# Swapping side chains on a minibinder for FliJ

The target is the flagellar FliJ protein from Rhodospirillales: MSGLDQLLRLQKWNLDEKRRQAADLEGLIQRLQGDVARLDAEVAREIEAARNDLQAARVLPPYRAVMASRRERLEQSIADVTIELDRVREEIAETFSDIKKTEQAIQLRQERRRQELARREQIVADEMGLEQHRRNRGKMDS

The starting minibinder is: MSSSSSASKDEIAELRKQYASLRASISNTNSSDGGGDDDSEENAAEVIRKAAQLRKLQKKLERLLMAQ

Every structure and outcome here is computed, and none has been confirmed by experiment.

## The end of the binder's second helix

Is L65V a swap I'd regret ordering? Prediction: no, binding improves greatly. The binder's Leu65 rests against the target's Leu10, while Val65 meets Gln6 and Leu7 as well. The shorter, branched side chain probably lets the helix settle into this largely nonpolar patch. This candidate becomes the working design.

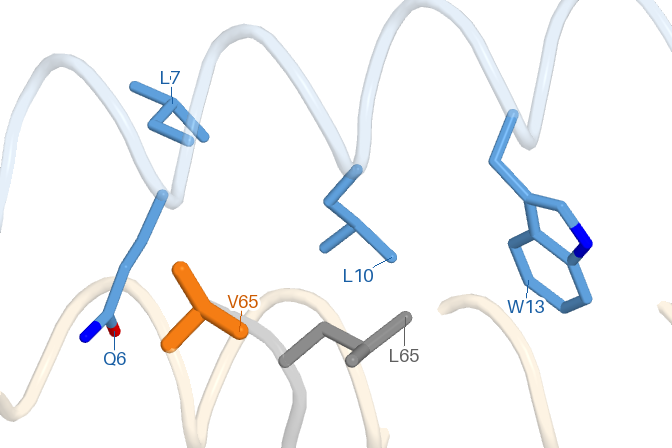
L65V beside target Gln6, Leu7, Leu10 and Trp13, with the old side chain gray, the new one orange and target residues blue. Dashes in these pictures mark polar contacts in a single prediction; the description keeps to bonds found in a majority of the models.

## Along the second helix

Do E41Q and R55K together compromise recognition of the target? Prediction: yes, recognition suffers. Binder Gln41 still touches target Arg73 but loses glutamate's salt bridge to it and the contacts with Leu74. Binder Lys55 keeps only the Glu91 half of arginine's pairing with target Glu84 and Glu91. Either loss could matter, and both swaps are dropped.

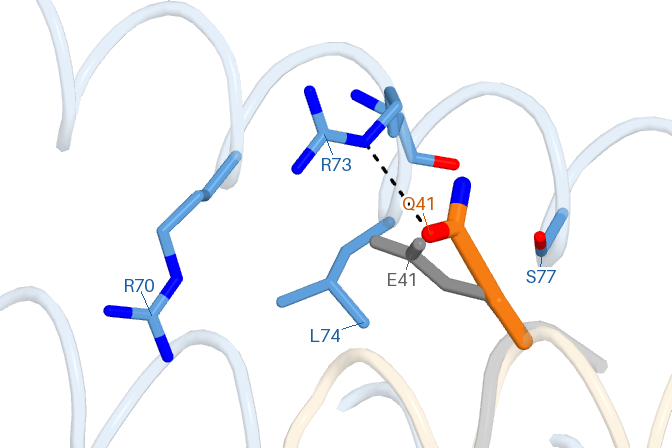
E41Q near target Arg70, Arg73, Leu74 and Ser77.

Which label fits S40L: beneficial, detrimental or neutral? Prediction: detrimental. Binder Ser40 hydrogen-bonds to target Asp35, and leucine exchanges that bond for packing against target Leu32. The nonpolar contact apparently does not repay the loss here, so serine stays.

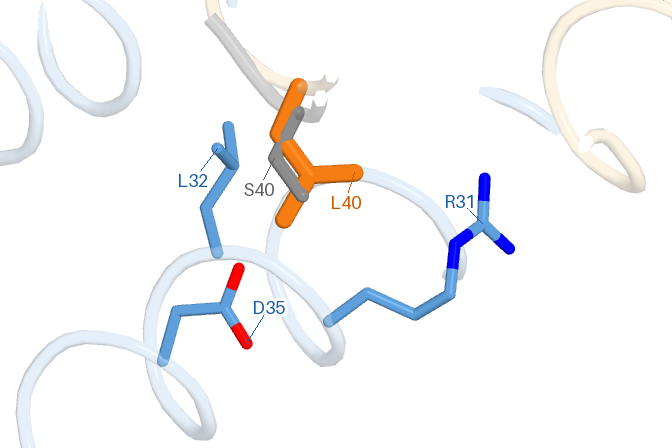
S40L near target Arg31, Leu32 and Asp35.

Is S40L combined with A52R affinity-enhancing, affinity-reducing or neutral? Prediction: strongly affinity-enhancing. Binder Leu40 now lies against target Leu32 and Asp35. Binder Ala52 had no steady partner, but arginine reaches target Glu84, packing on it and forming a salt bridge despite the positive Arg87 nearby. Since S40L alone fares worse, A52R likely drives the gain, by itself or in concert with the leucine. Both join the working design.

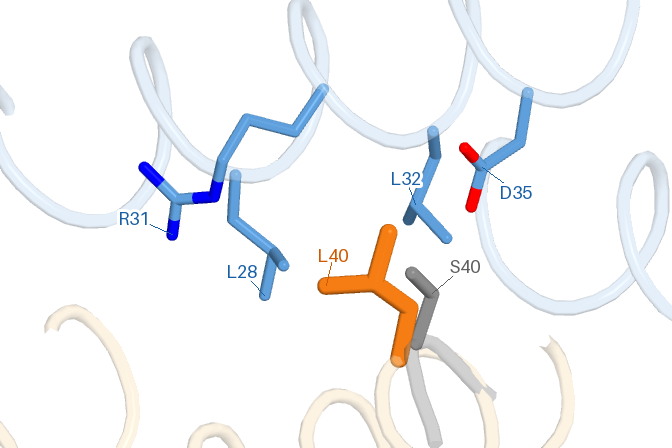
S40L near target Leu28, Arg31, Leu32 and Asp35.

Does I48Y leave the predicted affinity intact? Prediction: no, it drops steeply. Binder Ile48 nestles against target Asp80, Val81 and Glu84. With tyrosine, the model cannot place the binder reliably, so there are no new contacts to interpret. The ring may simply be too large for this spot. Isoleucine stays.

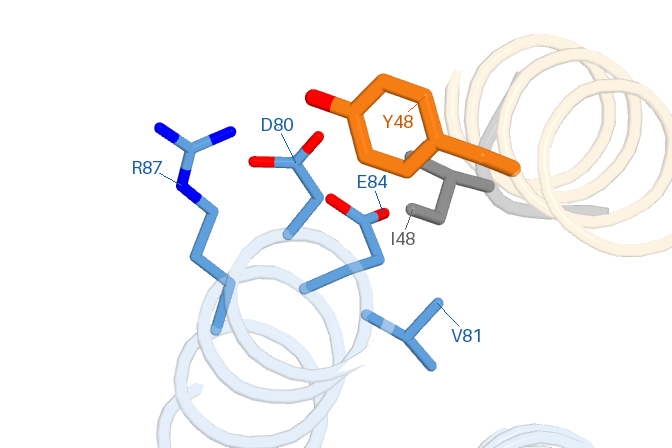
I48Y near target Asp80, Val81, Glu84 and Arg87.

## Facing the target from Glu17 to Leu28

Would I regret ordering I26L with L54F? Prediction: probably, as binding gets much worse. Binder position 26 shifts from grazing target Asp24 to packing on Leu28, while Phe54 lies against target Gln21 as leucine did. Meanwhile, binder Tyr19 loses its hydrogen bonds to target Glu17 and Gln21. The bulky ring may disturb that neighborhood, though this pair cannot establish blame. Neither swap is kept.

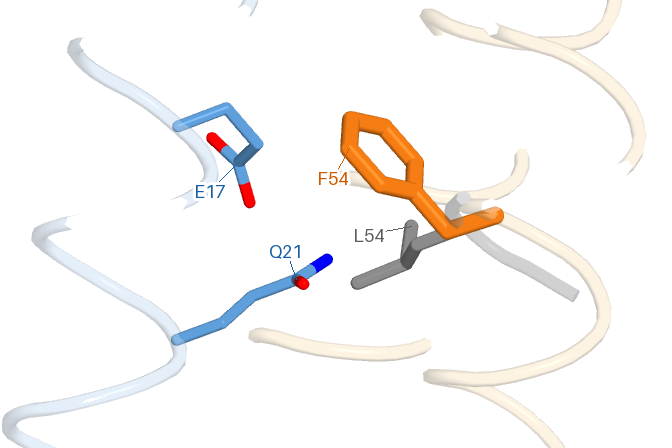
L54F near target Glu17 and Gln21.

Do D37A and V47F compromise recognition? Prediction: no, it is essentially unaffected. Binder Ala37 gives up aspartate's salt bridge to target Arg70 and touches Asp35 instead. Binder Phe47 spreads over target Asp24, Leu25 and Leu28, where valine met only Leu28. The gain and loss may cancel, or both may be minor. The working design stands.

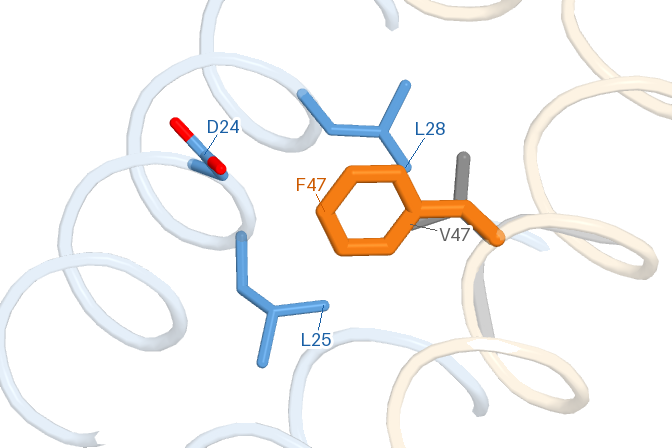
V47F near target Asp24, Leu25 and Leu28.

## Where the second helix meets both target helices

Are E41I and A51I together beneficial, detrimental or neutral? Prediction: beneficial. Binder Ile41 surrenders glutamate's salt bridges to target Arg70 and Arg73 but packs along Arg73, Leu74 and Ser77. Binder Ile51 settles against target Gln21 and Leu25, where alanine only skimmed the surface. Better nonpolar packing plausibly outweighs the lost charge pairs, although the credit cannot be divided. Both swaps are carried forward.

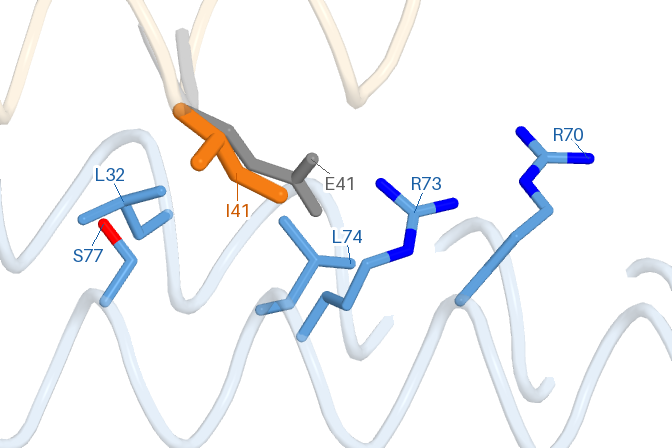
E41I near target Leu32, Arg70, Arg73, Leu74 and Ser77.

How does S32T with R55H classify: affinity-enhancing, affinity-reducing or neutral? Prediction: neutral. In the binder's loop, Ser32 has no steady partner and threonine only brushes target Arg31. Binder His55 replaces arginine's salt bridges to target Glu84 and Glu91 with hydrogen bonds to Lys18 and Glu91, which appear to serve about as well. Neither swap is adopted.

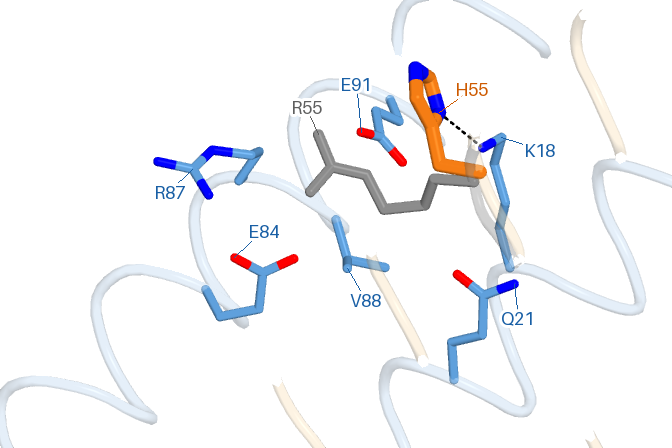
R55H near target Lys18, Gln21, Glu84, Arg87, Val88 and Glu91.

## Around the binder's first helix

Do Y19F and L54Q leave the predicted affinity intact? Prediction: yes, it holds. Without a hydroxyl, binder Phe19 loses tyrosine's hydrogen bonds to target Glu17 and Gln21, but its ring still rests on Trp13 and Glu17. Binder Gln54 hydrogen-bonds to target Gln21 where leucine packed against it. Position 54 seems to accept a medium-sized side chain of either polarity. The working design is unchanged.

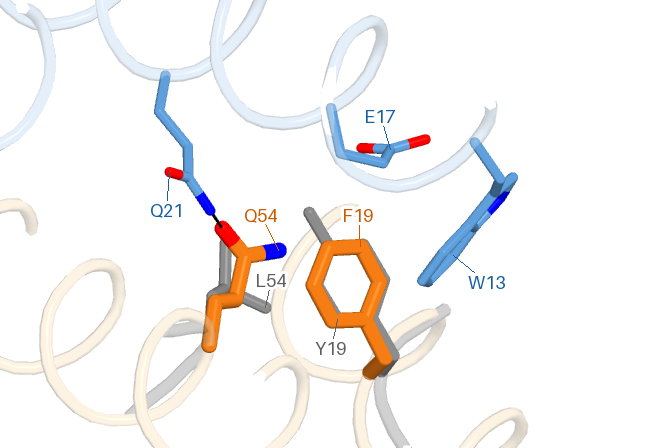
Y19F and L54Q near target Trp13, Glu17 and Gln21.

Is I26L on its own something I'd regret ordering? Prediction: not really, binding is about the same. Either side chain at binder position 26 makes only glancing contact with target Asp24, so isoleucine stays. This points to L54F as the likelier cause of the earlier steep drop, though the working design has changed since then.

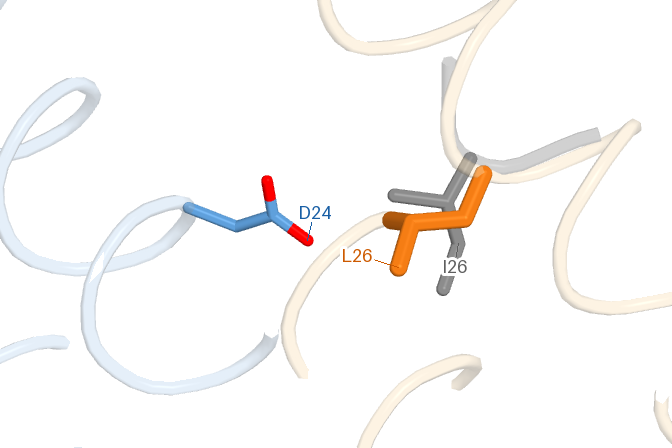
I26L near target Asp24.

Does R16F with Y19F compromise recognition? Prediction: no, it holds steady. Binder Phe16 packs against target Trp13, which arginine hardly reached, while binder Leu61 loses its contact with that tryptophan. Binder Phe19 again keeps the ring packing without the hydrogen bonds, suggesting that the hydroxyl is dispensable. Neither swap is kept.

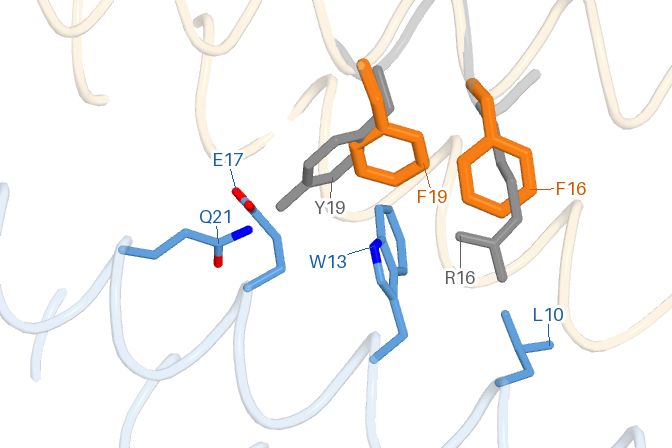
Y19F and R16F near target Leu10, Trp13, Glu17 and Gln21.

## The loop and its flanking helices

Which label suits D37Q with I41V: beneficial, detrimental or neutral? Prediction: neutral. Binder Gln37 has no lasting partner, losing aspartate's salt bridge to target Arg70 but also its unfavorable closeness to Asp35. Binder Val41 retains target Leu74 and Ser77 while letting go of Arg73. A smaller nonpolar side chain seems sufficient here, but the working design stays as it is.

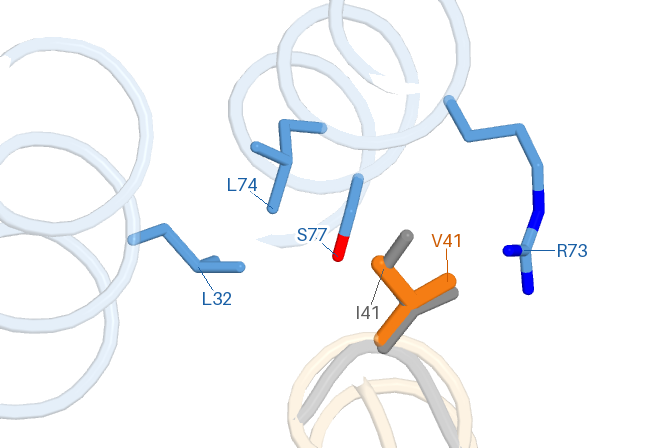
I41V near target Leu32, Arg73, Leu74 and Ser77.

Is N30L with G34P affinity-enhancing, affinity-reducing or neutral? Prediction: affinity-enhancing. Binder Leu30 preserves the backbone hydrogen bond to target Arg31 and adds packing on Asp24 and Leu28 that asparagine lacked. Binder Pro34 only grazes target Arg31, where glycine had no steady contact, but it may stiffen the loop. Either effect could help, and both swaps enter the working design.

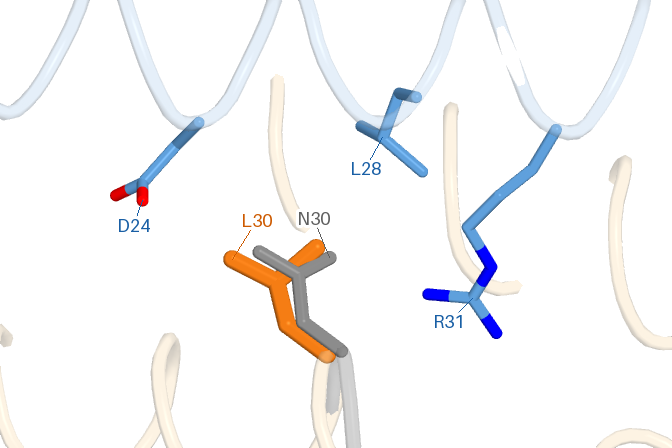
N30L near target Asp24, Leu28 and Arg31.

Do D38Y and A44F leave the predicted affinity intact? Prediction: no, it drops. Binder Tyr38 loses aspartate's salt bridge to target Arg73 and finds no replacement. Binder Phe44 gains no partner beyond the target Leu28 that alanine already touches, and binder Ile41 loses contact with target Ser77. The missing charge pair or crowding by the ring could be responsible. Both swaps are discarded.

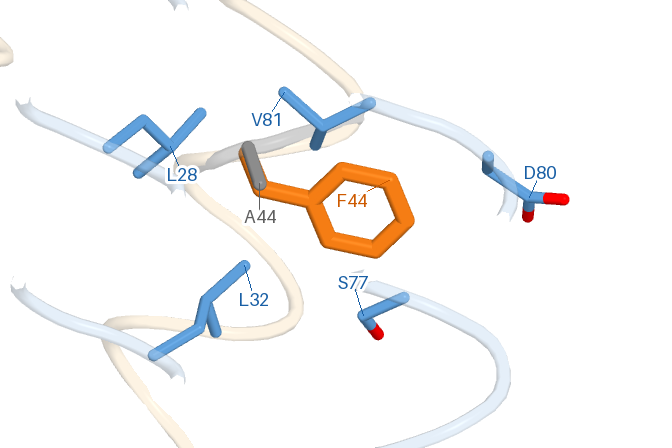
A44F near target Leu28, Leu32, Ser77, Asp80 and Val81.

## The margins of the interface

Would I regret ordering R55K with Q68M? Prediction: not really, binding is little changed. Binder Lys55 reproduces arginine's salt bridges to target Glu84 and Glu91, and the binder's terminal residue only skims target Gln6 either way. Neither swap is adopted. Tolerance of lysine here casts suspicion on E41Q in the earlier pairing, although lysine made fewer contacts in that design.

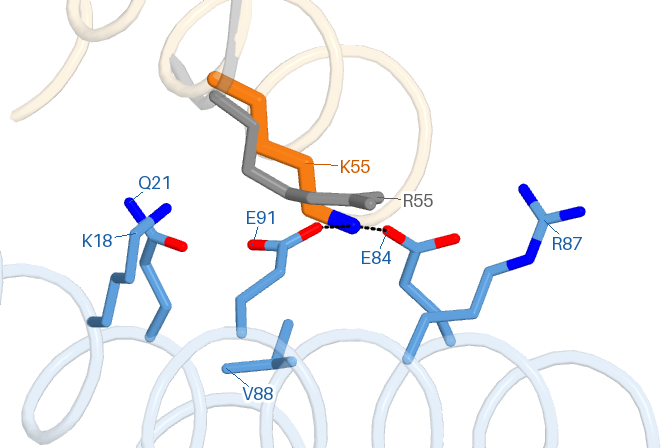
R55K near target Lys18, Gln21, Glu84, Arg87, Val88 and Glu91.

Do I41M and R55A compromise recognition? Prediction: no, it is about the same. Binder Met41 covers target Arg73, Leu74 and Ser77 just as isoleucine does. Binder Ala55 forfeits both salt bridges and scarcely reaches target Lys18 and Glu91. Those charge pairs therefore look expendable, perhaps because binder Arg52 already engages target Glu84. The working design stands.

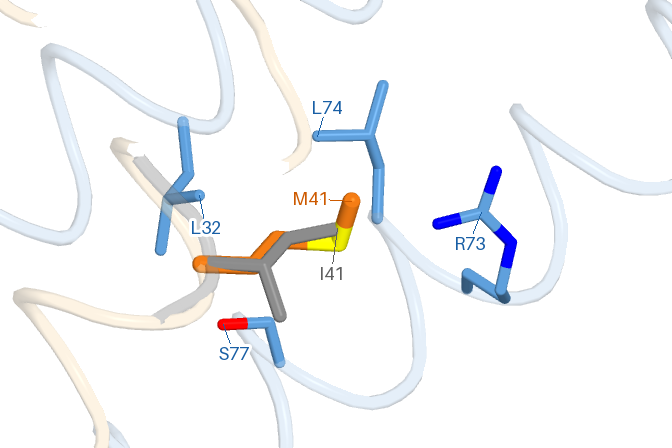
I41M near target Leu32, Arg73, Leu74 and Ser77.

Are R16L and K59L beneficial, detrimental or neutral? Prediction: neutral. Binder Leu16 packs on target Trp13, improving on arginine's faint touch, while Leu59 loses lysine's marginal contact with target Glu91. As with phenylalanine at position 16, covering more of the tryptophan brings no evident reward. Both swaps are left out.

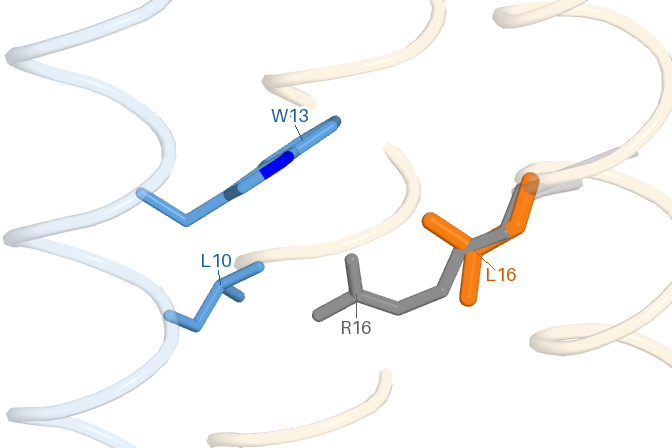
R16L near target Leu10 and Trp13.

Is R55H alone affinity-enhancing, affinity-reducing or neutral? Prediction: neutral. Binder His55 again trades arginine's salt bridges for hydrogen bonds to target Lys18 and Glu91, while still packing against Glu91. This isolated swap supports the view that position 55 needs no positive charge in this design. Arginine stays.

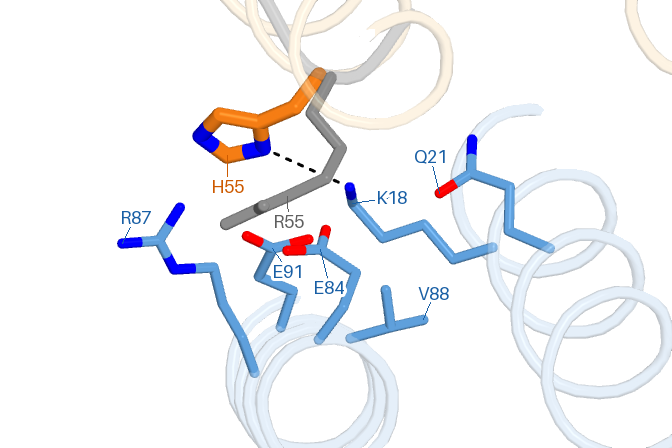
R55H near target Lys18, Gln21, Glu84, Arg87, Val88 and Glu91.

## What FliJ wants from a binder

The best design carries N30L, G34P, S40L, E41I, A51I, A52R and L65V. It has a confidently modelled interface and is predicted to bind far better than the start.

Its sequence is: MSSSSSASKDEIAELRKQYASLRASISNTLSSDPGGDDDLIENAAEVIRKIRQLRKLQKKLERLVMAQ

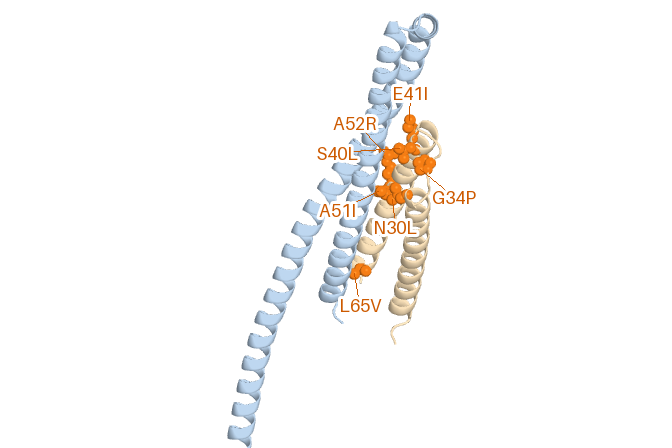
The final complex, with the target pale blue, the binder pale orange and side chains that differ from the start as orange spheres.

The predictions favor a stripe of modestly sized nonpolar side chains along the binder's second helix. Valine at 65 suits target Leu7 and Leu10, and isoleucine at 48 suits the patch around Val81. Isoleucine, valine or methionine at 41 can cover target Leu74 and Ser77. Ile51 against target Leu25, and Leu30 against target Leu28 with Pro34 in the loop, are also favored, though these arrive in paired swaps.

The charge with the best support is binder Arg52, facing target Glu84. Leu40 succeeds in its company but is unfavorable alone. Binder positions 16, 26, 37 and 55 look permissive, and the Tyr19 hydroxyl seems optional, so a drawn salt bridge or hydrogen bond need not be an important one.

The predictions argue against tyrosine at binder position 48, probably phenylalanine at 54, the D38Y and A44F pair and, less certainly, glutamine at 41. Rings are tolerated at 16, 19 and 47, but the modelled gains come with compact nonpolar packing and a well-placed arginine.